The starting design is a 63-residue minibinder that lays its second and third helices across the strands of a BON domain-containing protein from Paraburkholderia. Every structure and binding outcome here is a computer prediction, and none has been measured.

Target: MKHVLSNDEALQRAVMAELSAAGMPAGRVGAIAQAGIVTLLGHVQHADEKHRAEAATLRLKEVKAVVVAVEIRAAGTARLRDDEIAAQALTRLAWDAWVPQNALKVKVEHGWITLVGQLDRGEQKAAALEDVSRLFGVAGVSDHTTLKAGGAAQGRHGKRV

Starting binder: SPRREYLMRRKARVEERLKKVKDPAIRAMLQEQFRLFMQMAGGNLEFMEYVVDYHEKQIDALQ

Predicted complex (target, then binder):
């Protein structure tokens, strides 16, 4: 089962090893090679990281050209992807005994959570909002939940009191 | 996952558009490049989005 690497496959592996040695985390910057042309794709947090990736690639003698498709995503919050945030939100809500099962839907856009659904009591709403607001990487939370008509008076404790 | 479903639709559209690239050498190069980057992405949706974005731009530039 031993595979003989093509020149492109061997160069691709050498570029990935150089990127790793230059401190590029796996999964952020990828490379492919085609006839000595290396394409770098993905993202980094700083311009000096991008320059390091370019330099590391160009050090390899087999590299004839580098196409740089690496974007700089400014250092900020480390954010989960929206589908990861949605999964974590649903899991957290499902494990909260104060939140009725299947009462809520979760929308996530660019790290922003919106809760939608109908609840019986203000305590359920407060618990659900707290659950999702504590998730790592969440940019913000919007409350689009409603309380059933004729709910208990306690549903109007209101911080505005 | 709505994000995954949306990305898969965009991926399929890229694959369809690549088939229509007129220059056979450029078509083959971009198709293989897209396949390799998508294979490298695996389930990493963030990286997959960069791959799709890049190839959409390359196809647009050929028109």
């Amino acid at each position: 089962m031993k595979h003989v690497l093509s020149n492109d496959e061997a160069l691709q592996r050498a570029v990935m090893a150089e990127l790793s040695a230059a401190g590029m985390p796996a999964g952020r910057v990828g490379a492919i090679a085609q006839a000595g042309i290396v394409t770098l794709l993905g993202h980094v947090q700083h311009a000096d990281e991008k320059h390091r990736a370019e330099a590391a690639t160009l050090r390899l003698k087999e590299v004839k050209a580098v196409v740089v498709a690496v974007e700089i995503r400014a250092a900020g919050t480390a954010r989960l992807r929206d589908d990861e945030i949605a999964a974590q939100a649903l899991t957290r809500l499902a494990w909260d005994a104060w939140v009725p099962q299947n009462a809520l839907k979760v929308k996530v856009e660019h790290g922003w959570i919106t809760l939608v659904g109908q609840l019986d009591r203000g305590e359920q709403k407060a618990a659900a909002l707290e659950d999702v607001s504590r998730l790592f990487g969440v940019a913000g939370v919007s409350d689009h939940t409603t309380l059933k008509a004729g709910g208990a008076a306690q549903g109007r404790h209101g911080k505005r009191v | 996952s709505p994000r995954r479903e949306y990305l898969m639709r965009r991926k399929a559209r890229v694959e369809e558009r690549l088939k229509k690239v007129k220059d056979p050498a450029i078509r083959a190069m971009l198709q293989e490049q897209f396949r390799l980057f998508m294979q490298m992405a695996g389930g990493n949706l963030e990286f997959m989005e960069y791959v799709v974005d890049y190839h959409e731009k390359q196809i647009d530039a050929l028109q």

From helix 2, the binder's Phe37 sits among target Gly30, Ala31, Ile32, Thr39 and Leu41. From helix 3, Phe47, Val51 and Tyr54 gather around that same leucine. Alongside them, binder Glu46 and Tyr50 meet a more polar patch at target His43 and Arg73. Each mutant is compared with the baseline, meaning the best design so far. Residues are the binder's unless marked as the target's.

Given methionine 29 to glutamine and tyrosine 50 to histidine, the model expects greatly diminished binding. His50 hydrogen-bonds to target His43 but gives up the tyrosine's hydrogen bond to target Arg73, which also loses its salt bridge with Glu46. The backbone hydrogen bond from position 29 to target Gln34 goes too. Looser engagement of the arginine may be the cost, though either swap could contribute.

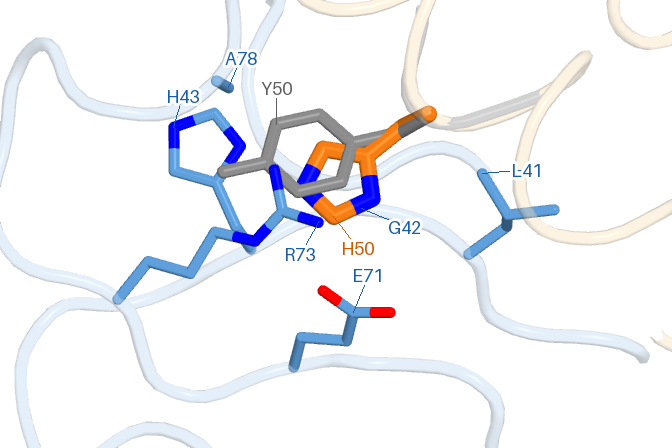
Tyrosine 50 to histidine, with the old side chain in gray, the new in orange, and target residues including His43 and Arg73 in blue. Dashes in these pictures mark polar contacts in a single prediction; a bond that most other predictions lack is treated as absent in the text.

With leucine 36 to glutamine and methionine 40 to glutamine, predicted affinity roughly holds, and the baseline stays. Gln36 makes fuller contact with target Ile32, while Gln40 trades contact with target Gly30 for a hydrogen bond to the backbone of target Ala31. Val51 leaves target Leu41, so gains and losses may cancel.

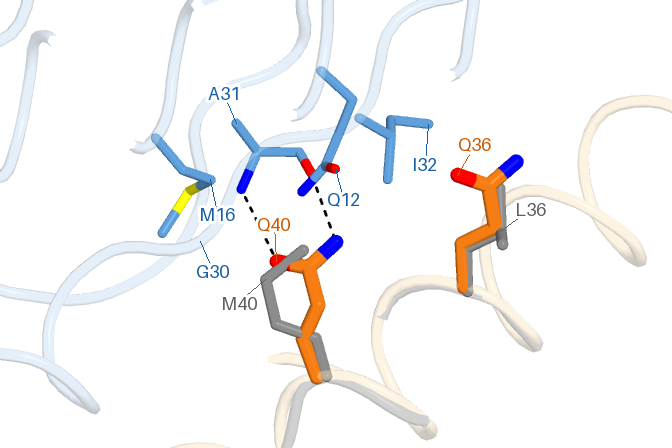
Leucine 36 and methionine 40 to glutamine, near target Gly30, Ala31 and Ile32.

The computed call for arginine 3 to alanine with valine 51 to glycine is a loss. Arg3 has no steady partner, and Ala3 only grazes target Asp83. Gly51 gives up the contact with target Leu41, and nearby contacts rearrange, costing Asn44 its hydrogen bond to the backbone of target Gly27. Glycine also tends to destabilize helices, making it the likelier culprit.

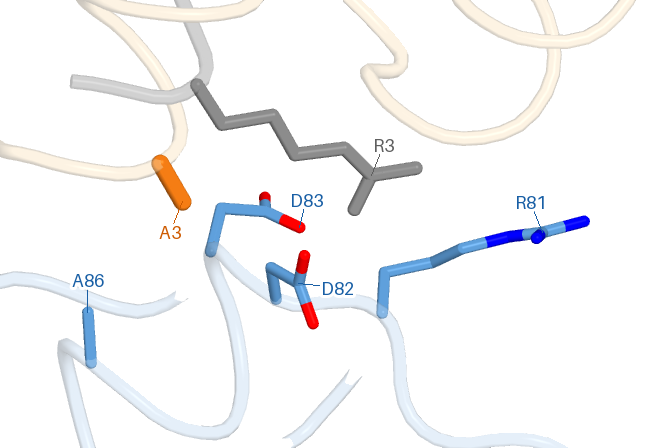
Arginine 3 to alanine, near target Arg81 and Asp83.

For binding, serine 1 to asparagine with arginine 3 to glutamate is predicted to be inconsequential. Neither position holds a steady target contact before or after, which probably explains why even a charge reversal is tolerated. Neither swap is kept.

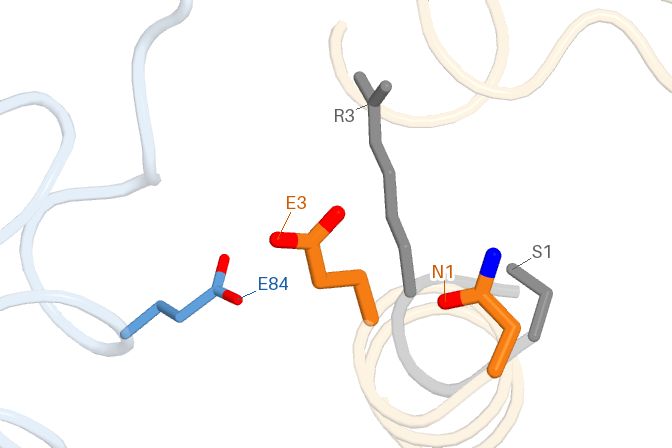
Serine 1 to asparagine and arginine 3 to glutamate, with target Glu84.

The modelled verdict on phenylalanine 37 to tyrosine with lysine 57 to asparagine: much worse, with no reliable placement of the binder. Lys57 only brushes target Glu71 in the baseline, whereas Phe37 is closely surrounded. That suggests its site has trouble accommodating an added hydroxyl.

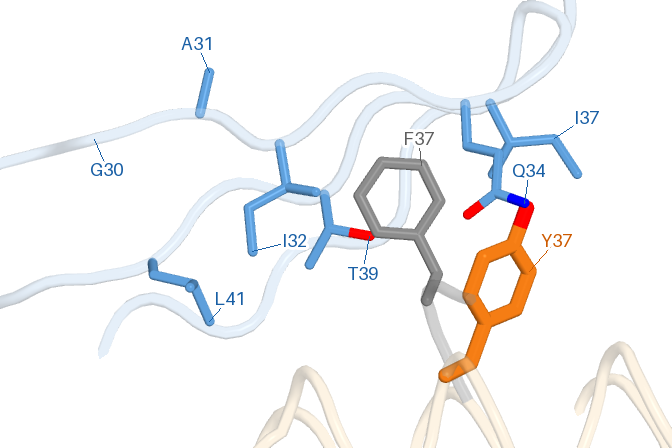
Phenylalanine 37 to tyrosine, among target Ala31, Ile32, Thr39 and Leu41.

Given arginine 3 to glutamate and phenylalanine 37 to leucine, expected binding is sharply diminished, and the docking becomes uncertain. Glu3 was tolerated earlier, which points to Leu37. Leucine is still hydrophobic, but probably cannot cover the surface from target Gly30 to Leu41 as the flat ring does.

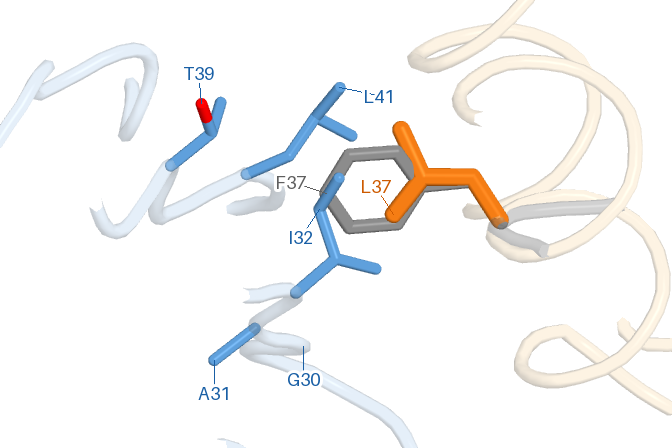
Phenylalanine 37 to leucine, overlaid on the baseline pose by target Ile32, Thr39 and Leu41.

As a result of leucine 36 to phenylalanine and glutamate 46 to alanine, predicted affinity drops steeply. Alanine cannot reproduce Glu46's salt bridge to target Arg73, and Phe36 adds bulk where leucine hardly reaches target Ile32. The model cannot settle on a binding mode, so either explanation is tentative.

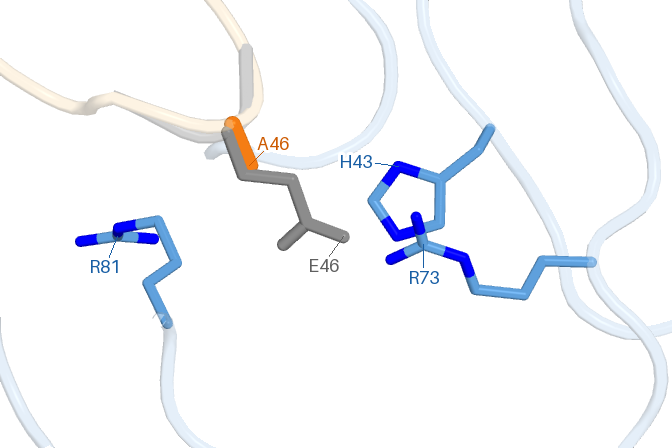
Glutamate 46 to alanine, overlaid on the baseline pose by target His43 and Arg73.

The predicted call for arginine 4 to glutamate with tyrosine 50 to aspartate is a gain, and both swaps enter the baseline. Asp50 stays against target Gly42, hydrogen-bonds to target His43, and replaces the tyrosine's hydrogen bond to target Arg73 with a salt bridge. Met29 loses its backbone bond to target Gln34. Position 4 has no steady contact either way, so a carboxylate meeting the arginine is the likely benefit, although it is not tested alone.

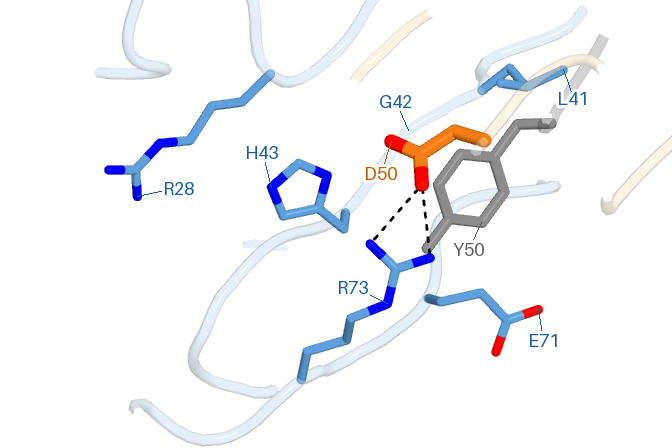
Tyrosine 50 to aspartate, near target Gly42, His43 and Arg73.

For binding, tyrosine 6 to glutamate with glutamate 46 to aspartate is predicted to be harmful. In the new baseline, Glu46 rests against target His43 and hydrogen-bonds to it. Asp46 scarcely reaches that histidine, and the binder shifts. Position 6 has no steady contact in either form, so the shorter acid is the more plausible cause.

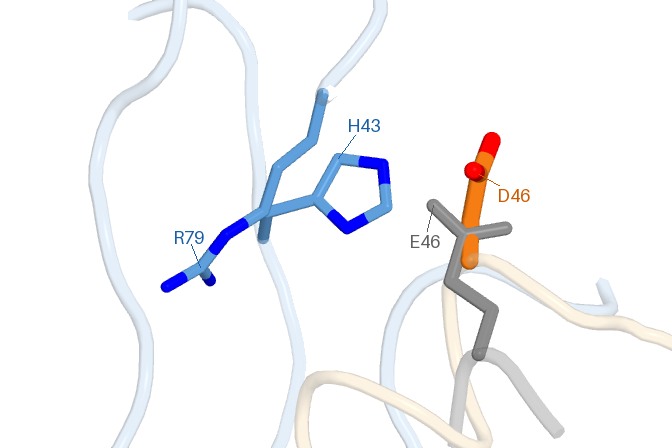
Glutamate 46 to aspartate, with target His43 and Arg79.

The computed verdict on tyrosine 6 to histidine with glutamate 46 to lysine: far worse, with no dependable bound arrangement. Lysine replaces the acid that pairs with target His43 and brings positive charge toward an arginine-rich surface. Repulsion is a reasonable guess, though His6 cannot be excluded.

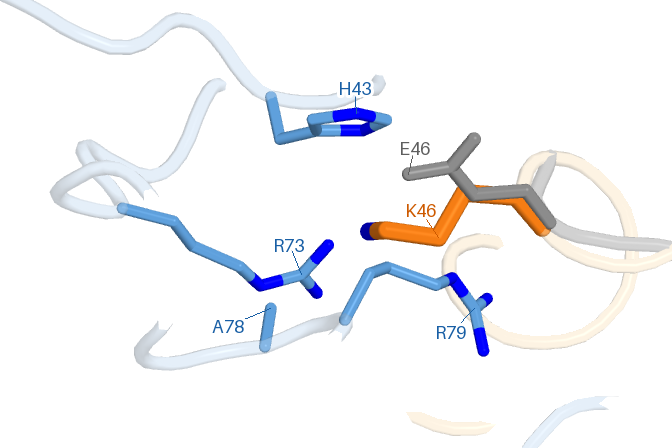
Glutamate 46 to lysine, overlaid on the baseline pose by target His43, Arg73 and Arg79.

Given phenylalanine 37 to tyrosine and glutamate 49 to aspartate, the model expects much weaker binding. Tyr37 keeps most of the ring's contacts and hydrogen-bonds to the backbone of target Thr39, while position 49 still only skims target Arg79. The new bond may not repay the cost of burying a hydroxyl. Asp53 also ends up near target Glu71, a possible source of repulsion.

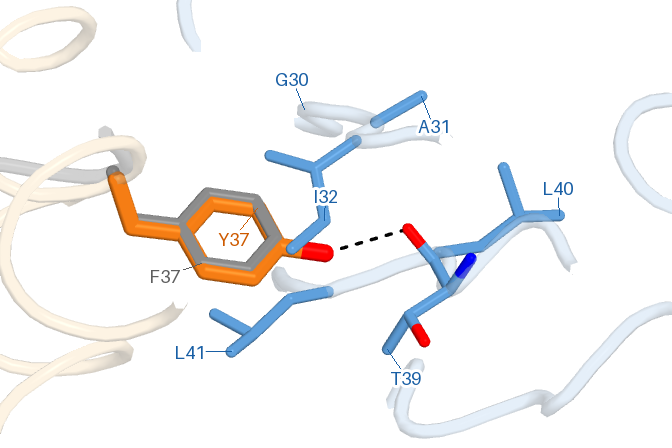
Phenylalanine 37 to tyrosine, beside target Ile32, Thr39 and Leu41.

With arginine 3 to glutamine and asparagine 44 to histidine, computed affinity decreases. Gln3 picks up a contact with target Phe136. His44 lies against target Gly27 but lacks asparagine's hydrogen bond to that backbone, suggesting that the small amide suits this loop better than a ring.

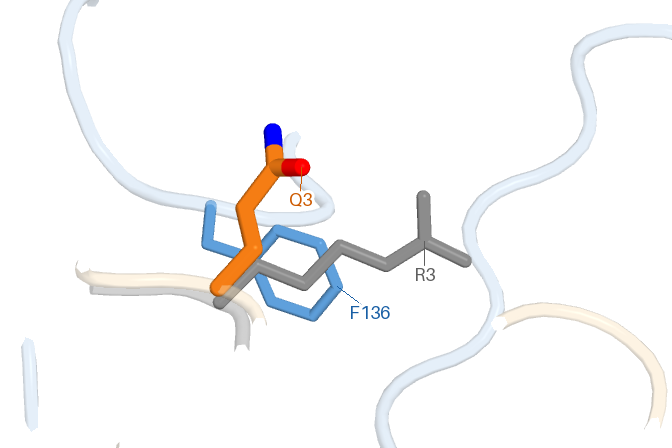
Arginine 3 to glutamine, beside target Phe136.

The modelled call for phenylalanine 37 to isoleucine with valine 51 to methionine is a large loss, and the binder's placement is uncertain. Both positions border target Leu41 in the baseline. Branched isoleucine may fill the ring's space poorly, and the longer methionine could crowd the same area.

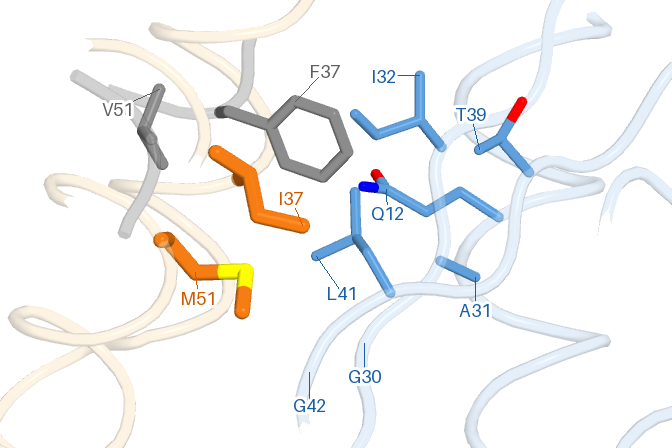
Phenylalanine 37 to isoleucine and valine 51 to methionine, around target Ile32, Thr39 and Leu41.

For binding, glutamate 46 to leucine with aspartate 53 to serine is predicted to be detrimental. Leu46 only grazes target Arg28 and His43, Ser53 loses a marginal contact with target Arg73, and the binder moves. As with Asp46, the missing hydrogen bond to the histidine is a likely reason.

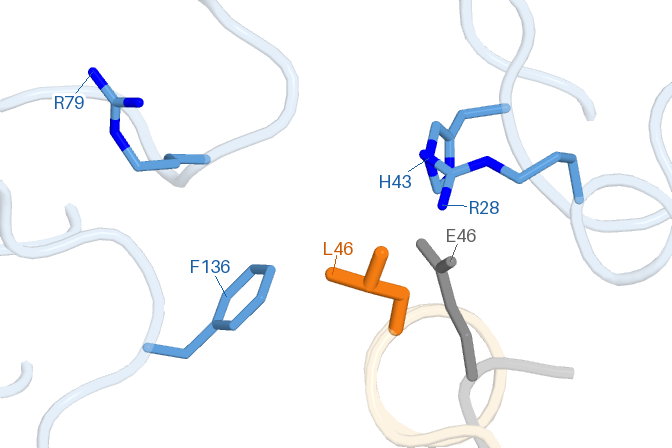
Glutamate 46 to leucine, near target Arg28 and His43.

The predicted verdict on methionine 40 to glutamine with histidine 55 to tyrosine: improved, so both join the baseline. Gln40 keeps methionine's contact with target Gly30 and adds a hydrogen bond to the backbone of target Ala31. Tyr55 just reaches target Leu41, where histidine has no steady contact. Elsewhere, Gln33 gains a hydrogen bond to target Gln34, and Glu56 a salt bridge to target Arg81. Gln40 made the same backbone bond in an earlier, neutral mutant, so that bond alone cannot take the credit.

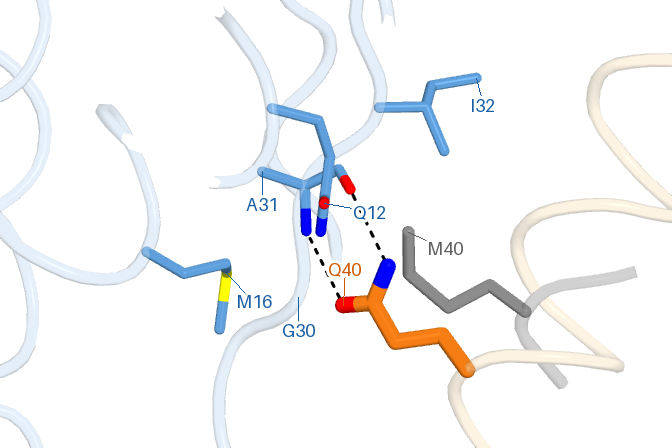
Methionine 40 to glutamine, near target Gly30, Ala31 and Ile32.

Given phenylalanine 37 to leucine and phenylalanine 47 to aspartate, expected binding is severely diminished, and no convincing complex emerges. In the baseline, Phe47 covers target Gly30, Leu41 and Gly42. Removing both rings and putting a charge beside that leucine probably breaks up the hydrophobic center, though Asp47's own share is unknown.

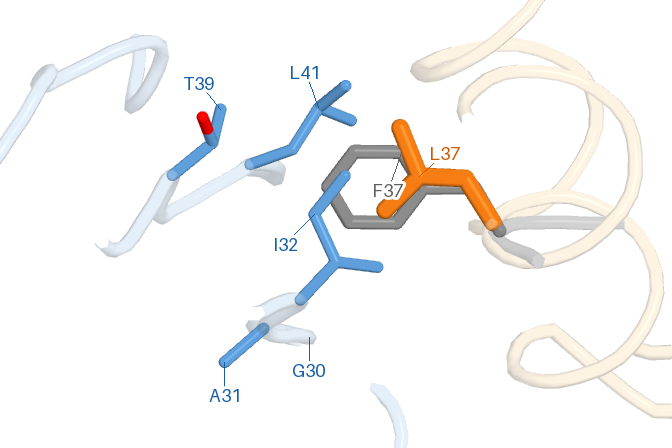
Phenylalanine 37 to leucine, overlaid on the baseline pose by target Ala31, Ile32 and Leu41.

As a result of arginine 10 to tryptophan and phenylalanine 37 to leucine, predicted affinity falls a long way. Trp10 lies against target Arg79 and Arg81, removing a close pairing of positive charges. Leu37 keeps target Ile32 and Leu41 but loses target Ala31 and Thr39, and Gln40 and Val51 each lose a contact too. This again fits leucine underfilling the site, and any benefit from Trp10 is hidden.

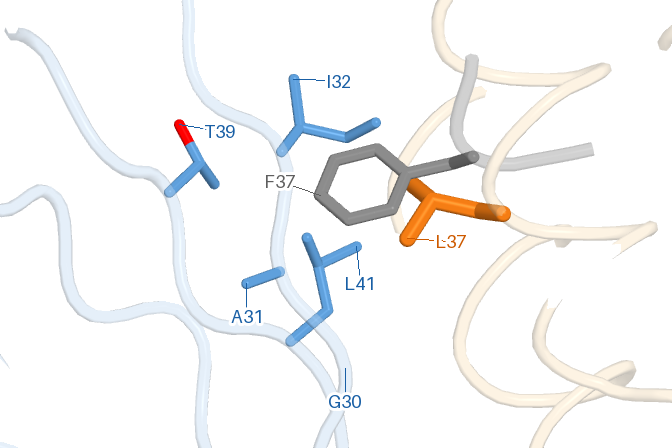
Phenylalanine 37 to leucine, among target Ala31, Ile32, Thr39 and Leu41.

The best design overall carries arginine 4 to glutamate, methionine 40 to glutamine, tyrosine 50 to aspartate and histidine 55 to tyrosine. It is predicted to bind far better than the start, with a confidently modelled interface.

Final binder: SPREEYLMRRKARVEERLKKVKDPAIRAMLQEQFRLFMQQAGGNLEFMEDVVDYYEKQIDALQ

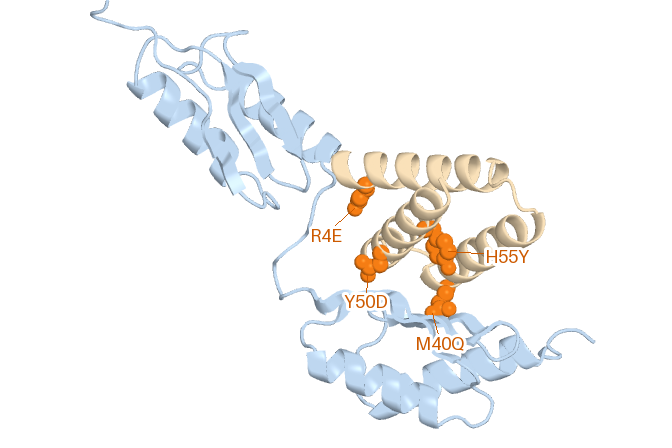
The final complex, with the target pale blue, the binder pale orange, and side chains that differ from the start as orange spheres.

Against this target, the predictions favor an aromatic center with well-placed polar groups around it. The clearest preference is phenylalanine at 37: every mutant with tyrosine, leucine or isoleucine there fares far worse, whatever the accompanying swap. Phe47, Val51 and Tyr54 complete the nonpolar cover over target Leu41, although the first two change only in pairs and Tyr54 is never varied.

At target His43 and Arg73, the predictions favor acids of particular lengths, aspartate at 50 and glutamate at 46. Amides at 40 and 44 suit the target backbone at Ala31 and Gly27. Around the edge, Gln33 bonds to target Gln34, while Arg3, Glu56 and Lys57 form salt bridges with target Glu84, Arg81 and Glu71, respectively.

The swaps to avoid, as far as paired changes can show, are those that alter the ring at 37, put glycine at 51, enlarge Asn44 to histidine, or shorten, neutralize or reverse the acid at 46. An added hydrogen bond is not enough by itself to raise predicted affinity, and both gains here leave the central aromatic residues in place.